A phenylalanine near the N-terminus of the target, a VirB8 family protein from Mesorhizobium australicum, stands out from its helix, and the 73-residue minibinder considered here gathers a cluster of side chains around it. Every structure and every gain or loss in binding below comes from computation, with no measurement to confirm it.

The target sequence is: MSVVGQFEISFRVLASVLSQNEAVTAANLVRYIRARETYDSRELKQNYDLAQLYSTDVASKDLTWLFTPANPQSLDKIFGRNVTVSVEIKSVSLLNRNTASVRFATTTRRDNSSTADNWVAVIKFRYTSTPLKNEWRFDNPLGFQVTDYRRDQESAPAAGSLQ

The starting binder is: SNYTLEEYIELAQAGDEESLRIIRFIIEFSMPGLTDEEIAVVINALFYKIDPSVKFSDKDREIFDKIVERIKQ

Computed backbone of the complex, before any changes:
């Protein structure tokens, strides 16, 4: 067994233990949602590359589609260069070892207006020990992967009433 | 703000003492019972994983493998 091969085997055990730390996983989920949901023409490539670094399966395909020119609802068509979307994380709930719920808000700023929206994301994820692309070896040492991402708009409670 | 583990590692490699303390806390919480020397080796393994130019000596590798064997049990 090569020295590099033995290190990777030993590191996989360490990564498995660290990934069980809920704070470690929560931080990964927050970074993912910030990268995926932020829209800023000055940072688009950086955020896209980071989100894809943490994406696989359906999550990666959906993210690609959001930026594909053939998509009539691609983000560049909807927002363009003068719109920004910023993200505020409200809470992270680990539903089990492979599924999380994240509440967050977006603020979409257009020239003279802004709109706030509230969201709940349901995120399916895993930690892989399988060798990945070279960039994943250095930038994603634990092998964190989002496999499925969905968000649904959350309604704010009406003032003076409960639903 | 809550950084990812790799963000803390990058900051710690750049000399940020607070990030190093947070990494140490995560290791201690996740793997109770390590000595200070063993924790230092685990930290160096994290540095080496992200940046292969970091020195990870034969002694470090031996200690690391022994830590991992204990965790597996």
């Amino acid at each position: 067994m090569s020295v590099v091969g033995q290190f990777e085997i030993s590191f996989r055990v360490l990564a498995s233990v660290l990934s069980q730390n809920e704070a470690v996983t929560a931080a990964n989920l927050v970074r993912y949602i910030r990268a995926r949901e932020t829209y800023d023409s000055r940072e688009l490539k950086q955020n896209y590359d980071l989100a894809q670094l943490y994406s696989t399966d359906v999550a990666s395909k959906d993210l690609t589609w959001l930026f594909t020119p053939a998509n009539p609802q691609s983000l560049d068509k909807i927002f363009g260069r003068n719109v920004t979307v910023s993200v505020e994380i409200k809470s992270v709930s680990l539903l089990n070892r492979n599924t999380a719920s994240v509440r967050f808000a977006t603020t979409t700023r257009r020239d003279n207006s802004s709109t706030a929206d509230n969201w709940v994301a349901v995120i399916k994820f895993r930690y892989t020990s399988t060798p990945l692309k070279n960039e994943w070896r250095f930038d994603n040492p634990l092998g964190f992967q989002v496999t499925d991402y969905r968000r649904d708009q959350e309604s704010a409670p009406a003032a003076g009433s409960l639903q | 703000s809550n950084y990812t583990l790799e963000e803390y590692i990058e900051l710690a490699q750049a000399g940020d003492e607070e990030s190093l303390r947070i990494i140490r806390f995560i290791i201690e919480f996740s793997m109770p019972g390590l000595t200070d020397e063993e924790i230092a080796v685990v930290i160096n393994a994290l540095f080496y994983k992200i940046d292969p130019s970091v020195k990870f000596s034969d002694k470090d590798r031996e200690i690391f493998d022994k830590i991992v064997e204990r965790i597996k049990q």

That phenylalanine is target F7. With F11, V13, L14 and V17 it forms a greasy helical face, covered mainly by binder helices 3 and 4 and the neighbouring loops. Binder helix 2 passes target N21 and V24, while helix 1 meets a more polar patch around target R31 and Y54. Each trial edits the template, meaning the best binder so far.

Trial 1 is L5M, in binder helix 1, where the leucine rests against target L142. Against the template, L5M likely loses on binding by a wide margin. The methionine keeps L142 and also reaches target V24, so the contacts alone do not explain the loss.

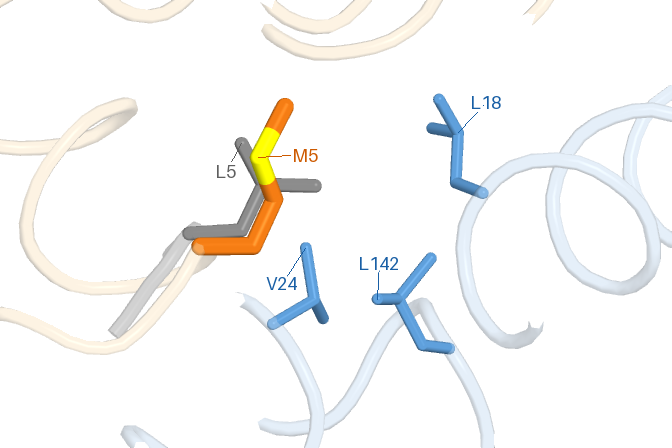
L5M, with the old side chain in gray, the new one in orange and target L18, V24 and L142 in blue. These views use one predicted model apiece and draw its polar contacts as dashes; only those that persist from model to model count as bonds in the text.

Trial 2 is V42F+K49G+D65E. In helix 3, V42 touches target L14, and K49 lies along target F7, F11 and P141 while pairing with E8. In helix 4, D65 hydrogen-bonds to target S10. For this variant, predicted affinity declines steeply, and no reliable pose emerges. Stripping away the lysine or crowding L14 could be responsible, but the edits cannot be separated.

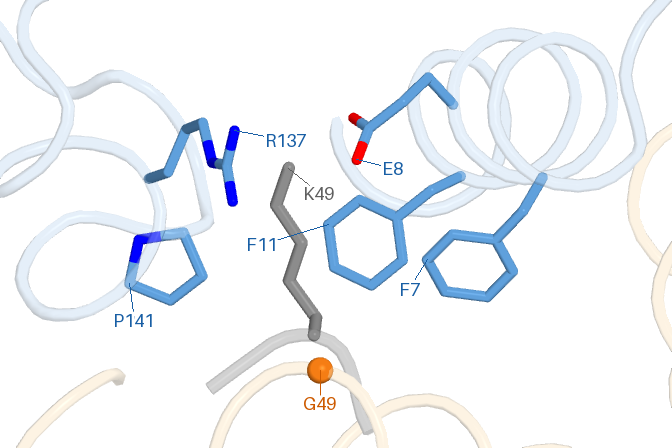
K49G laid onto the template's pose, with target F7, E8, F11, R137 and P141.

Trial 3, E7R, changes a helix 1 glutamate that forms a salt bridge with target R31. It is predicted to leave a much poorer binder. The arginine finds no steady partner, the pose shifts, and binder T4 and L5 lose their hydrogen bond to R31 and contact with target L142, respectively. The reversed charge probably turns attraction into repulsion.

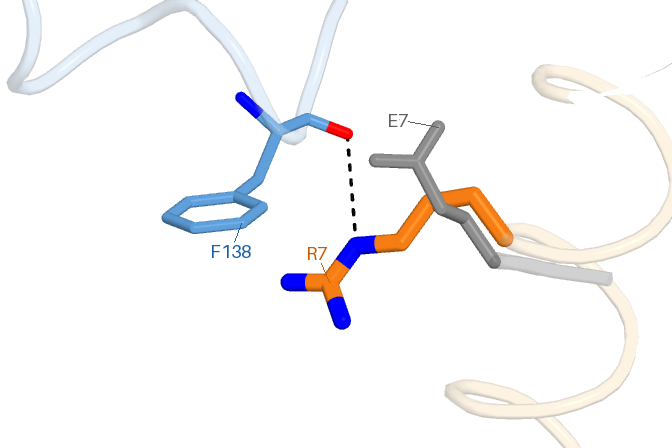
E7R near target F138, with the old binder laid onto the new pose.

Trial 4 is T4E+L46W+D65L. T4, just ahead of helix 1, touches target A27 and hydrogen-bonds to R31; L46 in helix 3 covers target F11 and L14; D65 bonds to target S10. Next to the template, the variant is expected to bind worse. The tryptophan adds target A15 and L18, L65 meets target Q6, and E4 only grazes target L142. The pose moves and binder E6 loses its polar bonds to target R31 and Y54, which may outweigh the added packing.

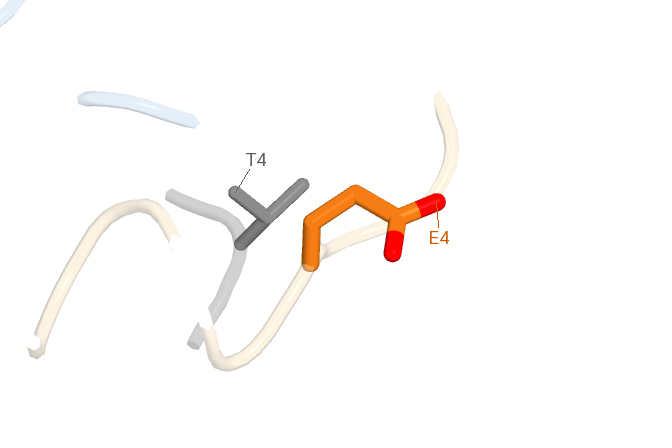
T4E, with the old binder laid onto the new pose and no target residue near enough to draw.

Trial 5 is S30R, at a helix 2 serine hydrogen-bonded to target N21. Taken on its own, it appears to strongly disfavor modelled binding. The binder can no longer be placed with confidence. Arginine is probably too long for a spot where a small hydroxyl makes the bond.

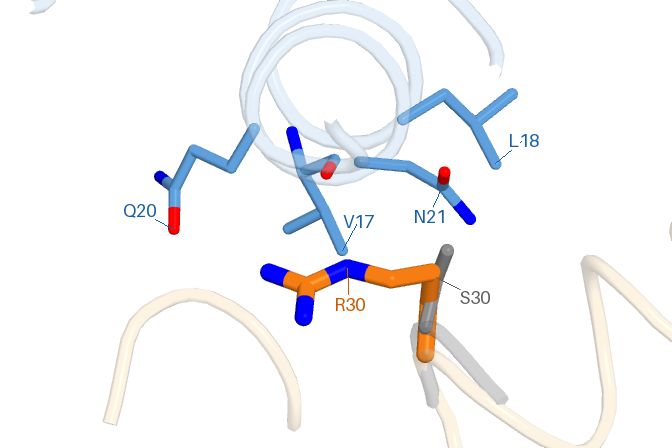
S30R laid onto the template's pose, with target V17, L18, Q20 and N21.

Trial 6, E7D, returns to the glutamate paired with target R31. Against the template, E7D likely loses on binding. The aspartate holds no lasting contact, and in a shifted pose binder T4 leaves target A27 and R31 for R137. Keeping the charge costs less than reversing it, but the salt bridge seems to need glutamate's reach as well.

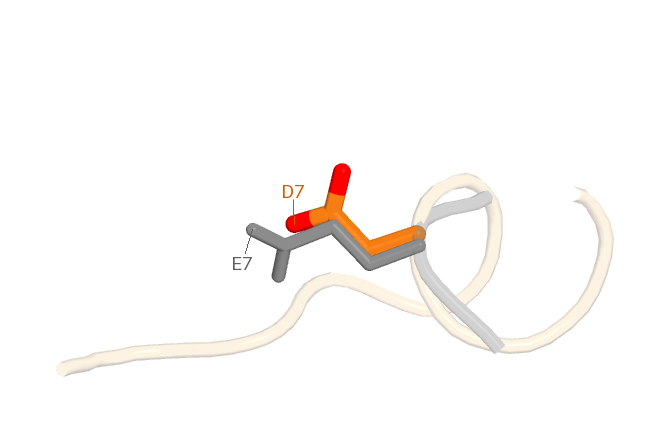
E7D, with the old binder laid onto the new pose and no target residue within drawing range.

Trial 7 is F29G, at a helix 2 phenylalanine that brushes target N21. For the F29G variant, predicted affinity improves, and it becomes the template. Glycine makes no steady contact, binder T4 loses its hydrogen bond to target R31, and binder K49 now sits near the like-charged target R12. None of that explains a gain; perhaps the ring is bulk that this edge of the site accommodates poorly.

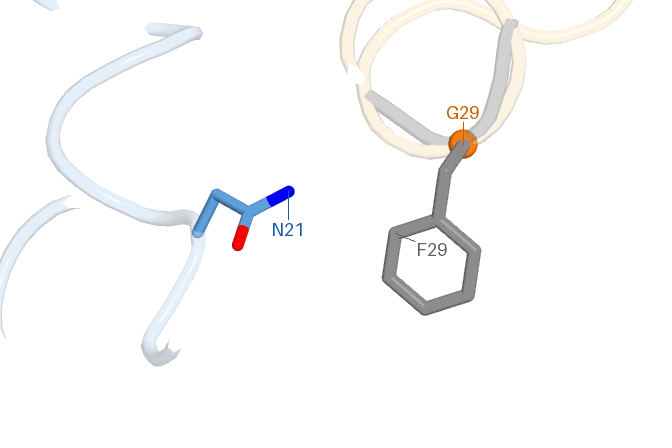
F29G beside target N21.

Trial 8 is V42F+D65T+V68Y. V42 meets target L14, D65 bonds to target S10, and V68 in helix 4 sits on target S10 and V13. The set is predicted to leave a far poorer binder. F42 adds target L18 and Y68 adds target I9 and L14, while T65 only skims target Q6 and S10. Meanwhile binder E6 loses its salt bridge and K49 leaves target F7. The larger rings may gain local contact at the expense of the overall fit.

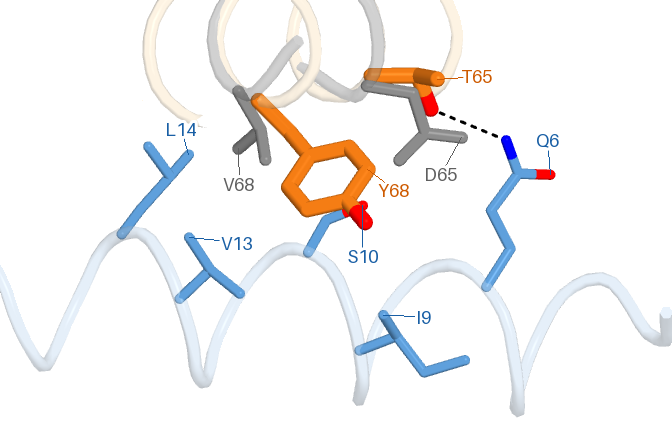
V68Y+D65T, with target Q6, I9, S10, V13 and L14.

Trial 9 is E10D+K49L+I50G. E10 in helix 1 lies near the like-charged target D139. K49 crosses target F7, F11 and P141, with its charge close to both E8 and R12, and its helix 3 neighbour I50 touches P141. Next to the template, the variant is expected to bind better, and all three edits are carried forward. L49 keeps the lysine's nonpolar contacts, D10 has no steady partner, and G50 just grazes target F138. The salt bridge to E8 thus looks dispensable. Better hydrophobic matching and less charge repulsion are both plausible, though no single edit can take the credit.

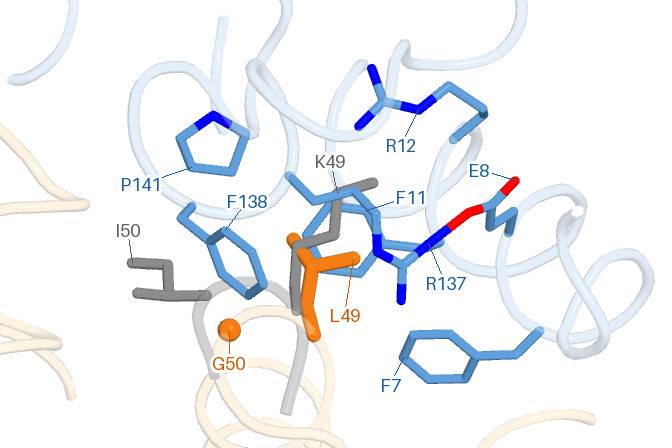
K49L+I50G, with target F7, E8, F11, R12, F138 and P141.

Trial 10 is L5I+F56L+F64S. L5 touches target L142, F56 in the loop after helix 3 leans on target F7, and F64 in helix 4 spans target F7, S10, F11 and L14. Taken together, the edits appear to heavily disfavor computed binding. There is no trustworthy pose to inspect. Serine at 64 would plausibly leave a hole in the middle of the interface, although the other edits may contribute.

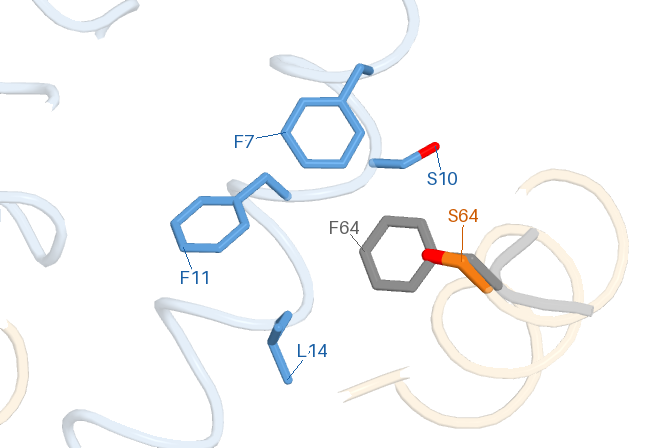
F64S laid onto the template's pose, with target F7, S10, F11 and L14.

Trial 11 is L5F+Y48F+R61Q. Besides L5 on target L142, it changes Y48, set against target F7 from helix 3, and R61 in helix 4, which touches F7 and hydrogen-bonds to the backbone of target Q6. Against the template, it likely loses badly on binding. F48 and Q61 both keep F7, but the backbone bond goes, F5 moves to target L18 and V24, and binder E6 loses its salt bridge. The missing polar anchors may account for the drop.

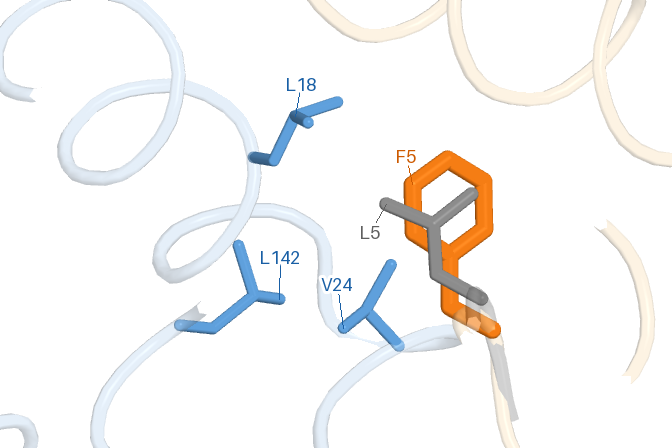
L5F, with target L18, V24 and L142.

Trial 12 is T4I+E6D+A45F. T4 now touches target A27, N28 and R31; E6 in helix 1 bonds to target R31 and Y54; A45 in helix 3 abuts target F7. For this variant, computed affinity falls sharply, and its placement is uncertain. A shorter acid might miss its partners, and a ring at 45 might collide with F7.

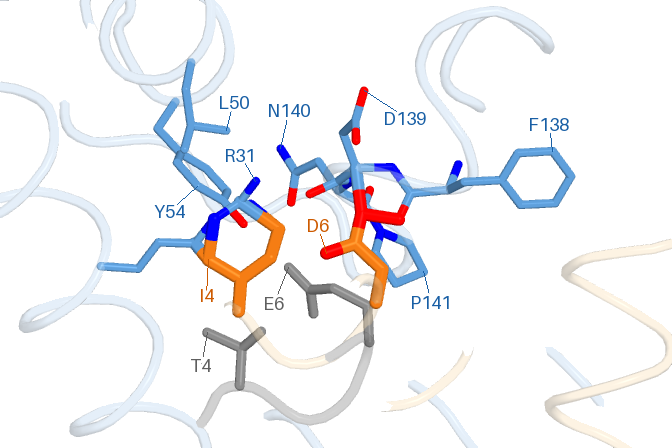
E6D+T4I, with target R31, Y54, D139 and P141 among the surrounding residues.

Trial 13 is Y3I+F56H+R61V. Y3, in the N-terminal loop, lightly contacts target A27, while F56 and R61 flank target F7 and R61 also holds the target Q6 backbone. The combination is predicted to leave a much weaker binder. No dependable pose is found, possibly because the enclosure around F7 is disturbed from both the loop and helix 4.

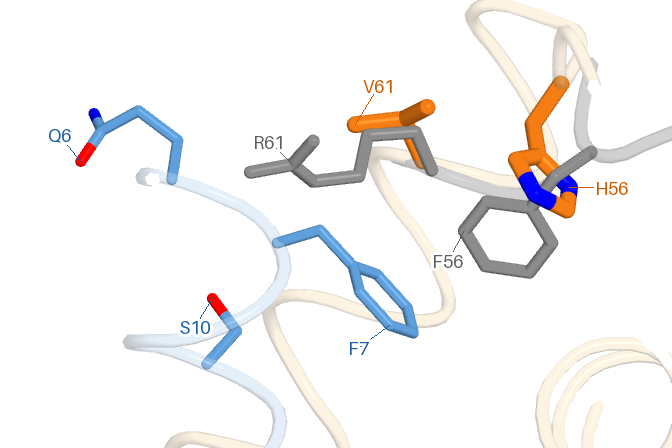
R61V+F56H laid onto the template's pose, with target Q6, F7 and S10.

Trial 14, F56Y, adds a hydroxyl to the loop ring that rests on target F7. Next to the template, the variant is expected to bind far worse. It yields no convincing complex. The ring's tip may sit where a polar group has neither room nor a partner, whether against the target or within the binder itself.

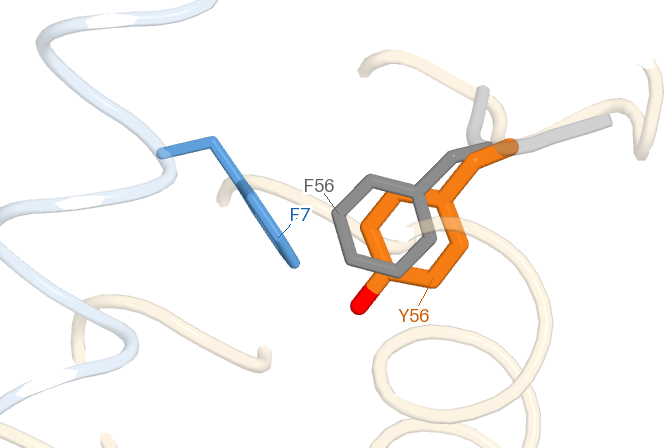
F56Y laid onto the template's pose, beside target F7.

Trial 15 is Y48D, at the helix 3 tyrosine that also lies against target F7. Taken on its own, it appears to strongly disfavor predicted binding. The pose becomes unreliable. A short, charged side chain presumably cannot replace the aromatic surface; phenylalanine here, in trial 11, at least preserves the contact.

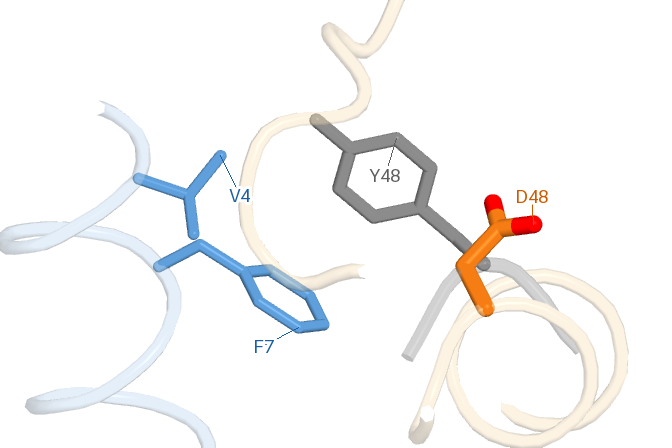
Y48D laid onto the template's pose, with target V4 and F7.

Trial 16 is Y3W+I26L+V42A. Y3 skims target A27, I26 in helix 2 sits on target V24, and V42 meets target L14. Against the template, the variant likely loses heavily on binding. With no credible pose, the cause stays open, though alanine would cover less of L14 and leucine would present a different shape to V24.

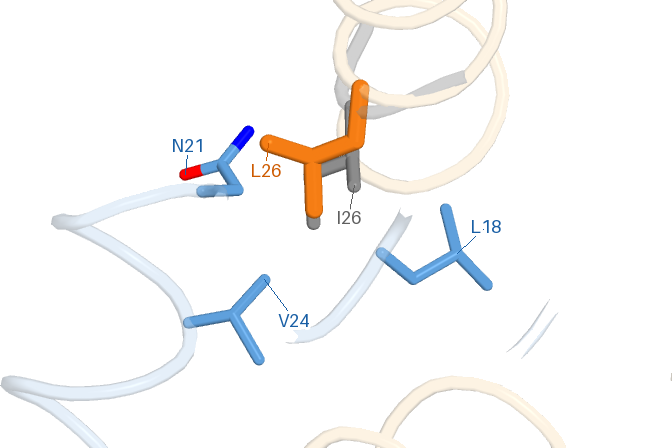
I26L laid onto the template's pose, with target L18, N21 and V24.

Trial 17 is I26T+L49M+F56L. I26 touches target V24, L49 covers target F7, F11 and P141, and F56 adjoins F7. For this variant, modelled affinity declines. T26 makes only glancing contact with target L18, N21 and V24, M49 trades P141 for target R137, and L56 still reaches F7. Looser packing is a reasonable guess. Since leucine at 56 permits a defined pose here, it is unlikely to explain trial 10 by itself.

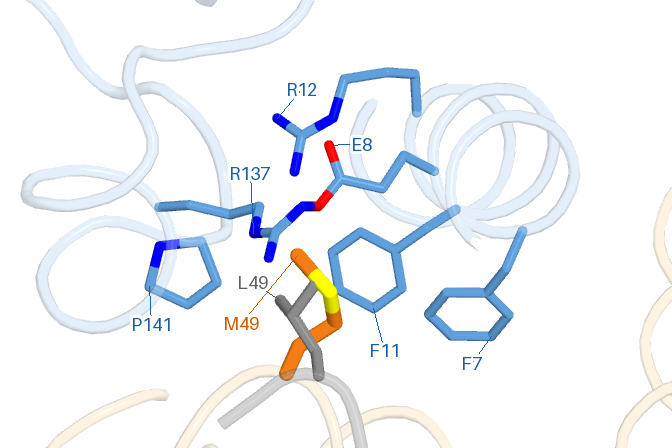
L49M, with target F7, E8, F11, R12, R137 and P141.

Trial 18 is M31Y, in the loop after helix 2, where methionine lies across target L14 and V17. It is predicted to leave a far poorer binder. No well-defined pose results, suggesting that a rigid, polar-tipped ring cannot follow the surface as the flexible methionine does.

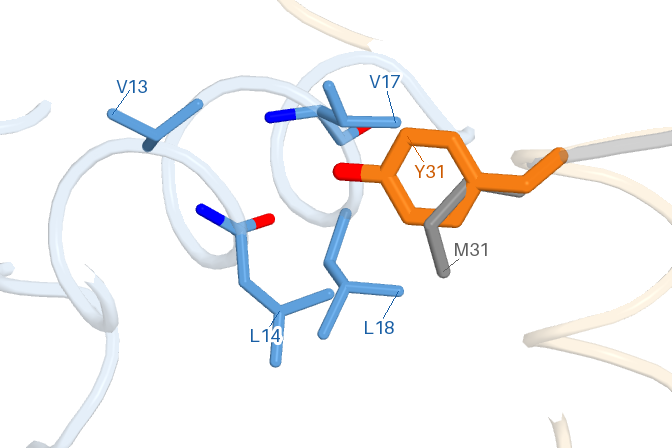
M31Y laid onto the template's pose, with target V13, L14, V17 and L18.

The best design overall is the template from trial 9, carrying E10D+F29G+K49L+I50G. It is predicted to bind far better than the start, with a confidently modelled interface.

Its sequence is: SNYTLEEYIDLAQAGDEESLRIIRFIIEGSMPGLTDEEIAVVINALFYLGDPSVKFSDKDREIFDKIVERIKQ

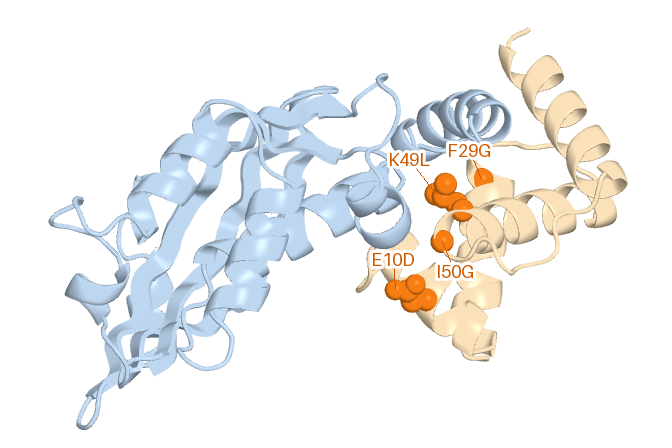
The whole final complex, with the target in pale blue, the binder in pale orange and side chains that differ from the start as orange spheres.

The predictions favor a close-fitting nonpolar cover for the target's F7 helix. On the binder, that means a small A45, rings at Y48, F56 and F64, and leucine at 49 around target F7 and F11, with M31, V42, L46, V68 and I71 continuing along the helix toward V17. Binder L5 on target L142 and I26 on target V24 extend this packing. The favored polar anchors are full-length glutamates at binder 6 and 7 facing target R31, a small S30 for target N21, and R61 and D65 for target Q6 and S10. The evidence is cleanest at positions 5, 7, 30, 31, 48 and 56, each edited alone; the other interface positions rest on combined edits or on the modelled structure.

The predictions also favor trimming the marginal ring at binder 29 and, less certainly, avoiding like charges near target R12 and D139. They argue against shortening or reversing the acids that face R31, adding polar groups around F7, and putting larger side chains into positions that already fit, even when those touch more of the target.